User: What surface of the target does this nanobody cover? The target is an isochorismatase-like domain-containing protein from Hypocreales, or possibly one domain of it.

Target sequence: MSSKTNTADAHPPAKTALLLLDYQNYIVNMINPPEVQSKVVDSVAALLKAAREASAPIFHCHIDFETEPVPTSKLTDRWESALKPMLASSPEQGQEWPTLTPPSTAAANEHTVTKRPGCVSAMKSKDILSLLRDKYEVESIVMCGLITSGALVSTAREAADLGFVTTVVEDGCWDYNSDAHRVVIDSVVPMTAWVASLEEALKIYKI

Starting nanobody: QVQLVESGGGLVQPGRSLRLSCAASGYDFDYYDMAWYRQAPGKQRELVASILSDGITGYADSVKGRFTISRDNGKNTVYLQMNSLKPEDTAVYYCNVIDLNYWGQGTQVTVSS

In silico complex, binder last:
């Protein structure tokens, strides 16, 4: 008779947002070897396709490289010494991975939102909360992202604190530190959020 | 312990080339971005070049087109190929592990006729 409301399947696809975290070229390019990169990207593409078919709200969450980190951020060193010079030489490295980029005809409920460099959680993205709560009345969030010990875990924990049912799709996540990835997925995320395989996540959007 | 050992500096005439090396140990080299900085007498230390863990590079405007940063993850080594050297390139050159804030002792490059 009564059903619990703390699982993804308790919420309709229209109120289940998909958040894709930081699939920008220079970050995706860190994934090695190439077959692992392809598997991660293909998993995200499949999830994206399922969310579009279900007419779910979709958020492409990016780091805004036209802004700077706050001066107190530890990221300022990496920003000044590595990321800024790399982007000056190769601006395309800051763009989203081509196969994940929304087409010009993307539905009105597919958004690109940005956060300042140094903000780790995508929930710090401009306007994301008003879109999630006020526009789409989102109840559940499905997410994946790069890297697992960075944007992914911070976003998952903040989303749960904000009262969203939170599901991390592990097949779309990667970290250059495999030990950190394993600990975050197995021990940290499950404390406040759900972990799903790609197959399980696709069922969330099945109409 | 993290150790960064620069080598390859010296005295050269303008227009000549040098190749700097930075041998790294004591951390997981493959996972971290690396940079070369330089410091001339009386000046602040400045970025010269950076290389991400996957080999993507960035350069300061003053060296772009003349200097090339590279890395060999199999040898835990970062290189700086410096071509068409100018007197303005005279400095102590340091390698750096960006996110861990480790620095080498530096190697002197002097460009003088």
């Amino acid at each position: 008779m009564s059903s619990k409301t703390n699982t993804a399947d308790a919420h309709p696809p229209a109120k289940t947002a998909l958040l894709l975290l930081d699939y920008q070229n220079y970050i995706v390019n860190m994934i090695n070897p190439p077959e692992v990169q392809s598997k991660v990207v293909d998993s995200v593409a499949a999830l994206l396709k399922a969310a579009r078919e279900a007419s779910a709200p979709i958020f492409h969450c990016h780091i805004d490289f036209e802004t700077e980190p706050v001066p107190t951020s530890k990221l300022t060193d990496r920003w000044e010494s590595a990321l800024k010079p790399m982007l000056a030489s190769s601006p395309e490295q800051g763009q989203e991975w081509p196969t994940l980029t929304p087409p010009s005809t993307a539905a009105a409920n597919e958004h690109t939102v940005t956060k300042r460099p140094g903000c780790v959680s995508a929930m710090k993205s401009k306007d994301i909360l008003s879109l999630l709560r006020d526009k789409y009345e989102v109840e559940s969030i499905v997410m994946c992202g790069l890297i697992t010990s960075g944007a992914l875990v911070s976003t998952a924990r903040e989303a749960a604190d904000l009262g969203f049912v939170t599901t991390v799709v592990e097949d779309g996540c990667w970290d250059y530190n495999s030990d950190a990835h394993r600990v975050v997925i197995d021990s940290v995320v499950p404390m406040t959020a759900w972990v799903a395989s790609l197959e399980e996540a696709l069922k969330i959007y099945k109409i | 312990q993290v150790q960064l050992v620069e080598s390859g500096g010296g005295l050269v005439q303008p227009g000549r080339s040098l190749r700097l090396s930075c041998a790294a140990s004591g951390y997981d080299f493959d996972y971290y971005d690396m940079a070369w900085y330089r410091q001339a007498p009386g000046k602040q230390r400045e970025l010269v070049a950076s290389i991400l863990s996957d080999g993507i590079t960035g350069y300061a405007d003053s060296v772009k087109g003349r200097f090339t940063i590279s890395r060999d993850n199999g040898k835990n080594t970062v290189y700086l190929q410096m071509n068409s050297l100018k007197p303005e390139d005279t400095a102590v050159y340091y390698c750096n592990v960006i996110d861990l804030n480790y620095w080498g002792q530096g190697t002197q490059v002097t460009v003088s006729s």

Model: The modelled site is mostly helical, with a short stretch of loop. Structures and binding outcomes here are all computed, and none comes from an experiment. Numbering runs sequentially along each chain, without an antibody scheme, and mutations are always in the binder. Each candidate is compared with the reference, the best design so far.

User: Is the Y31D+Y59F candidate a weaker or stronger partner for the target?

Model: Y31 is in CDR1 and Y59 in CDR2, but the starting design has no reliable pose, so their contacts are unknown. Weaker, the prediction suggests. The candidate also lacks a settled pose, so contacts offer no explanation.

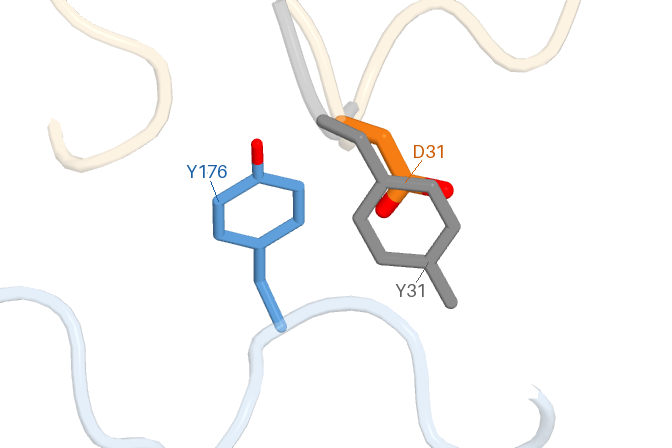
Y31D is shown with target Y176, with the old side chain gray, the new one orange and the target blue. In every panel, a dashed line is a polar contact in that particular model; the description keeps to bonds found in a majority of the models.

User: Should I expect D33T to leave binding intact, or change it?

Model: D33, in CDR1, likewise has no assignable partners. Expect a change for the worse. The pose remains uncertain, as does the cause.

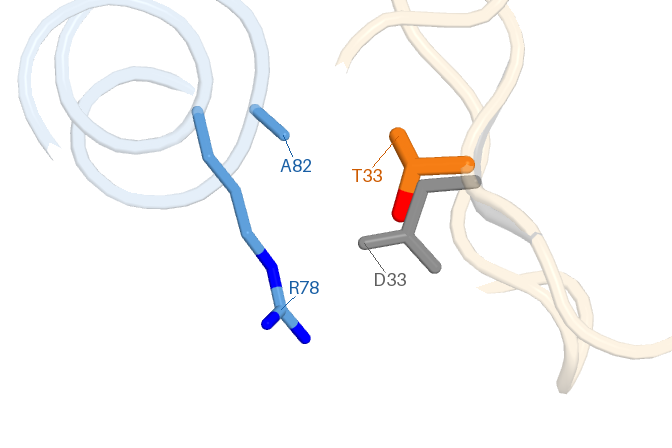
D33T is shown with target R78 and A82.

User: Suppose I say that I56L impairs recognition of the target. True?

Model: I56 is in CDR2, with its contacts unresolved. Not true; predicted recognition improves, and this becomes the reference. A credible pose now appears, with L56 against target M86 and Q93. Leucine branches farther from the backbone than isoleucine, which may fit this patch better.

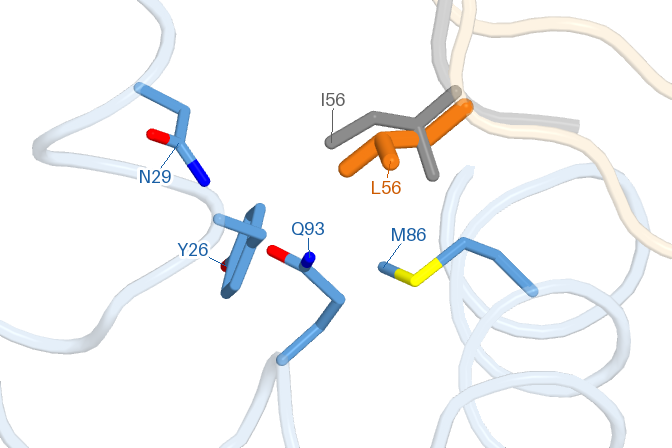
I56L is shown with target Y26, N29, M86 and Q93.

User: Should the D54N candidate bind worse than that reference?

Model: D54, in CDR2, only grazes target Y26, N29 and M30. No, it is predicted to bind better, and the mutation is kept. N54 hydrogen-bonds to the backbone of target Y26 and rests against M30. A likely reason is that an amide can donate a hydrogen bond, which a charged carboxylate cannot. In CDR3, I98 also gains packing against target D77, and D99 a backbone hydrogen bond to target K74.

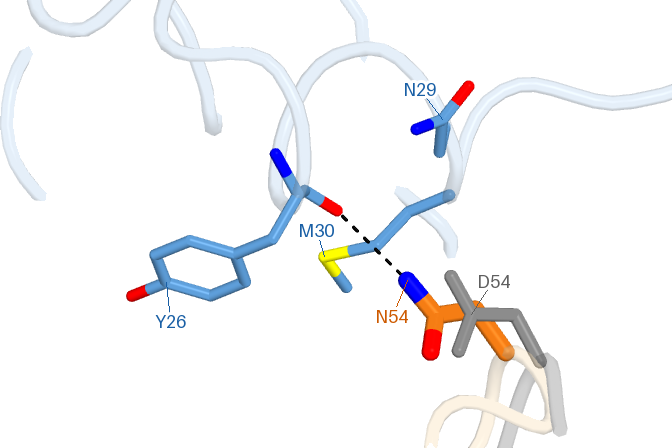
D54N is shown with target Y26, N29 and M30.

User: True or false: Y31W costs the nanobody some binding.

Model: In the current reference, Y31 lies against target Y176. False; it gains predicted binding, and W31 is carried forward. Tryptophan contacts both Y176 and N177 in the target's loop and hydrogen-bonds to the Y176 backbone. Its broader ring and indole NH plausibly account for the gain, which comes even though I98 loses its contact with target D77.

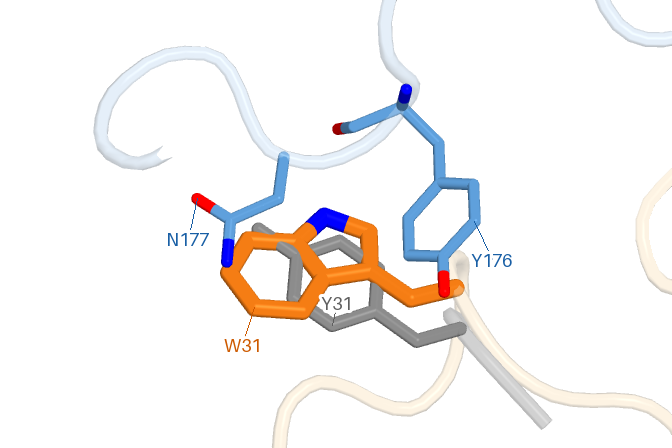
Y31W is shown with target Y176 and N177.

User: After T57N, how well does the nanobody bind?

Model: T57, in CDR2, just brushes target M86. Probably less well than before, by the prediction, so threonine stays. N57 skims target P85, M86 and S89, and these faint contacts do not explain the decline.

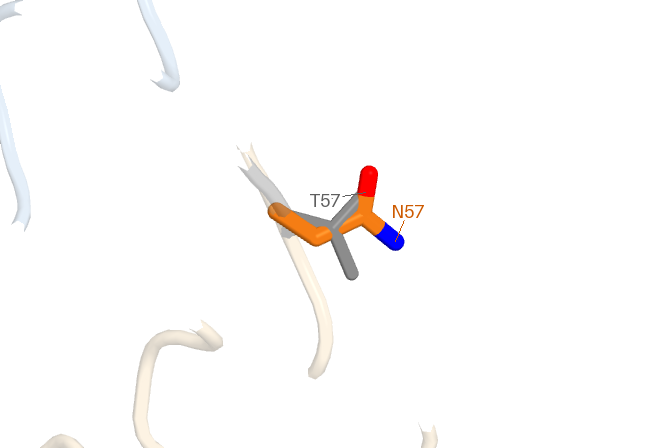
T57N is shown with no target residue near enough to draw.

User: Does S53G make a weaker or stronger partner?

Model: S53, in CDR2, makes marginal contact with target M30. Weaker, as modelled. G53 has no consistent target contact, and W31 loses its packing against target N177. Glycine's flexibility may unsettle the neighbouring loops.

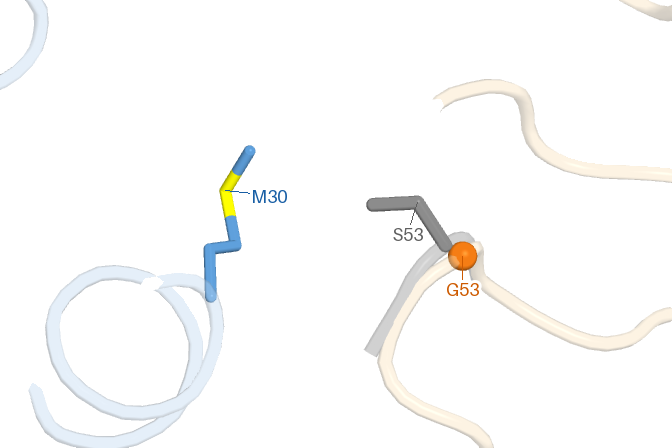
S53G is shown with target M30.

User: Would N54F leave binding intact, or change it?

Model: N54 bonds to the backbone of target Y26 and here touches N29 and M30. Predicted binding changes greatly for the worse. F54 lies against target Y26 and M30, but the hydrogen bond is gone. Hydrophobic bulk apparently cannot replace that polar link.

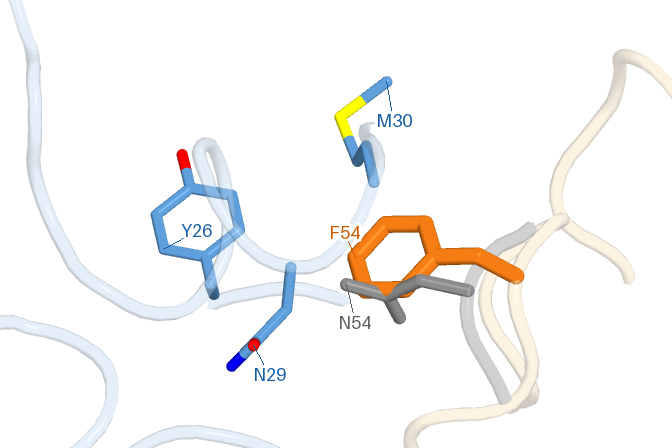
N54F is shown with target Y26, N29 and M30.

User: W31F would impair recognition of the target. Is that true?

Model: W31 covers target Y176 and N177 and bonds to the Y176 backbone. True, recognition is expected to suffer. F31 retains only the packing with Y176. Like tyrosine, phenylalanine has a smaller ring and no indole NH, which may be why both fare worse than tryptophan.

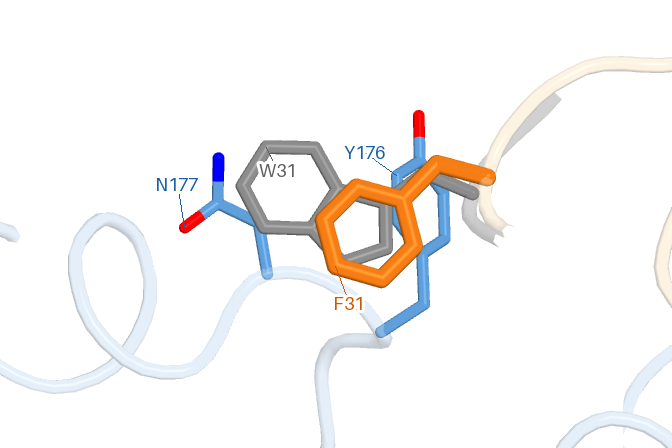
W31F is shown with target Y176 and N177.

User: In deciding what to keep, should I expect D33N+N54T to bind worse than the reference?

Model: D33 forms a salt bridge with target R78, while N54 bonds to target Y26 and touches N29 and M30. Yes, far worse in the prediction, and no dependable pose remains. Removing the charge and shortening the polar side chain could each matter, but their effects cannot be separated here.

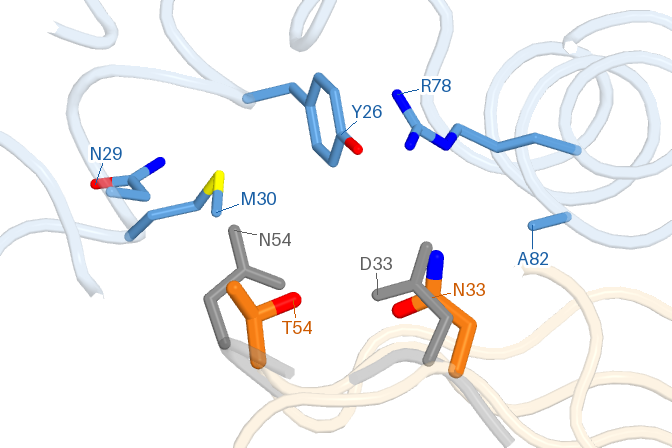
D33N+N54T is shown with target Y26, N29, M30, R78 and A82.

User: True or false: L52H sacrifices some binding.

Model: L52, in CDR2, sits against target A82 and M86. True, much of the predicted binding is lost. The nanobody can no longer be placed reliably, so the new contacts are unknown. A polar ring probably suits this nonpolar helical patch poorly.

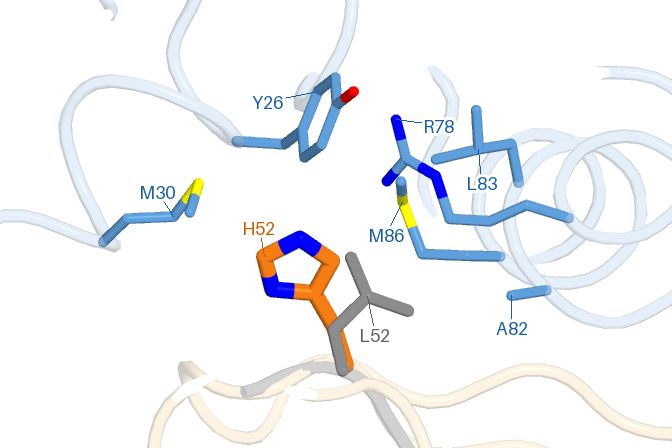
L52H is shown with target Y26, M30, R78, A82, L83 and M86.

User: How well does the nanobody bind after N54G?

Model: N54 supplies the bond to the target's Y26 backbone and contacts with N29 and M30. Less well than before, the prediction says. G54 makes no lasting contact with the target, which again suggests that the amide matters.

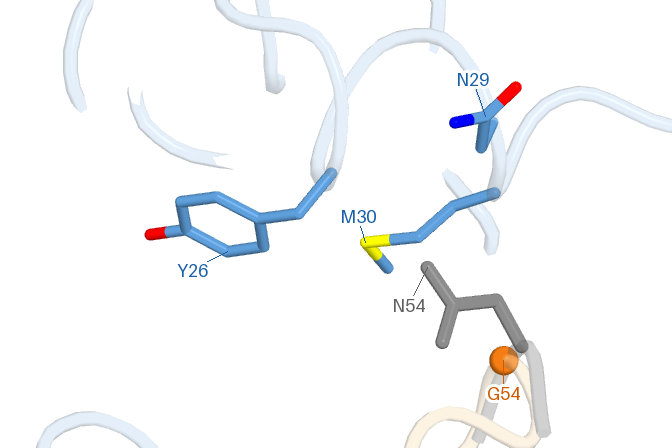
N54G is shown with target Y26, N29 and M30.

User: Is the L52F candidate a weaker or stronger partner?

Model: The leucine being replaced nestles against target A82 and M86. Much weaker, it appears from the modelling, and there is no trustworthy pose. Phenylalanine is nonpolar, so hydrophobicity alone seems insufficient. Both rings tried here may fit badly where leucine's branched chain sits.

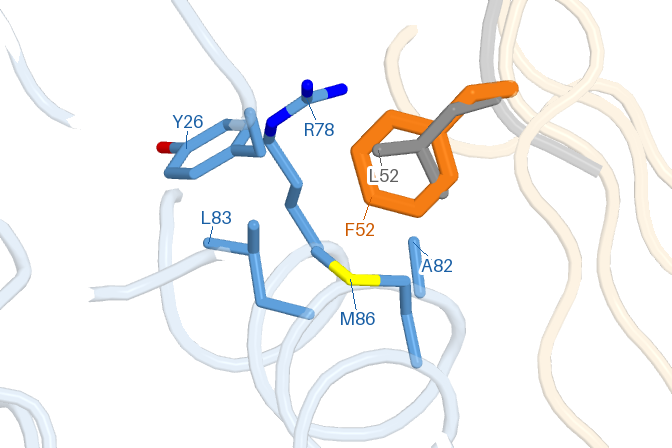
L52F is shown with target Y26, R78, A82, L83 and M86.

User: Should I expect I98E to preserve binding, or change it?

Model: I98, in CDR3, leans on target R78 and S81. Expect a large change for the worse. The pose becomes uncertain, so any reason is tentative. Despite the nearby arginine, this position seems to need nonpolar packing more than a negative charge.

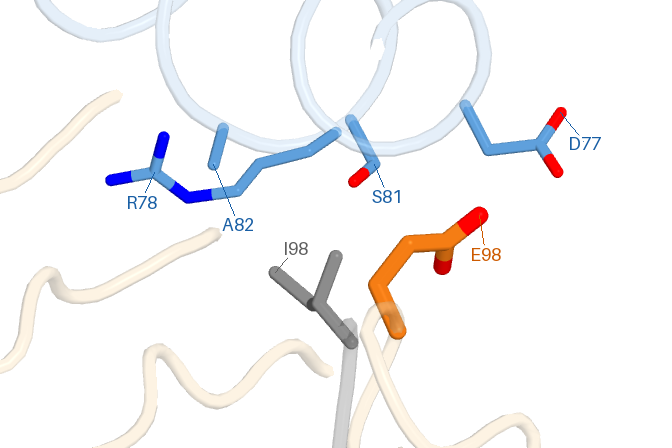
I98E is shown with target D77, R78, S81 and A82.

User: Take the statement that D28T+D99E impairs recognition. True?

Model: D28, in CDR1, has no persistent target contact, and D99 has its backbone hydrogen bond to target K74. Not true; predicted recognition improves, and both mutations are kept. T28 still makes no stable contact. E99 retains the K74 bond and adds packing and a salt bridge with target R78. Glutamate's extra methylene may provide the necessary reach, but neither mutation is tried alone, so the credit remains unassigned.

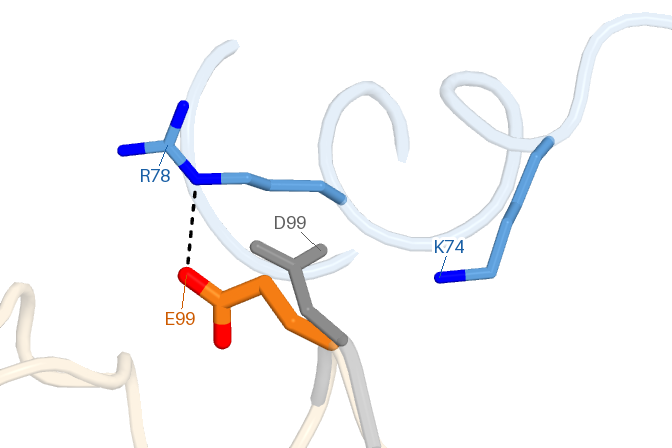
D99E is shown with target K74 and R78.

User: Which design comes out best overall?

Model: The one carrying D28T+Y31W+D54N+I56L+D99E. It is predicted to bind far better than the start, and its interface is modelled with confidence.

Final sequence: QVQLVESGGGLVQPGRSLRLSCAASGYTFDWYDMAWYRQAPGKQRELVASILSNGLTGYADSVKGRFTISRDNGKNTVYLQMNSLKPEDTAVYYCNVIELNYWGQGTQVTVSS

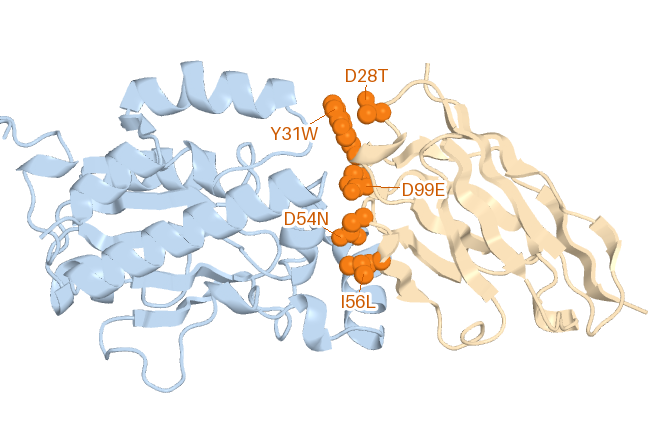
The final complex is shown with the target pale blue, the binder pale orange and the side chains that differ from the start as orange spheres.

User: What does this target want from a binder?

Model: In CDR1, the predictions favor tryptophan at 31 against target Y176 and N177, and aspartate at 33 paired with target R78. In CDR2, they favor leucines at 52 and 56 around target M86, and asparagine at 54 bonding to the target's Y26 backbone. In CDR3, they favor nonpolar I98 against target R78 and S81, and glutamate at 99 reaching R78, though its benefit is seen only alongside T28. Binder S50 and framework residues Y37 and L47 also engage target S81, but no alternatives are tried there.

The predictions argue most strongly against histidine or phenylalanine at 52, phenylalanine at 54, glutamate at 98 and the pair D33N+N54T. They also disfavor smaller rings at 31, threonine at 33, glycine at 53 or 54, and asparagine at 57. Overall, they favor well-fitting aliphatic side chains on the helices, hydrogen bonds to the target's backbone, and acidic groups placed to meet its R78.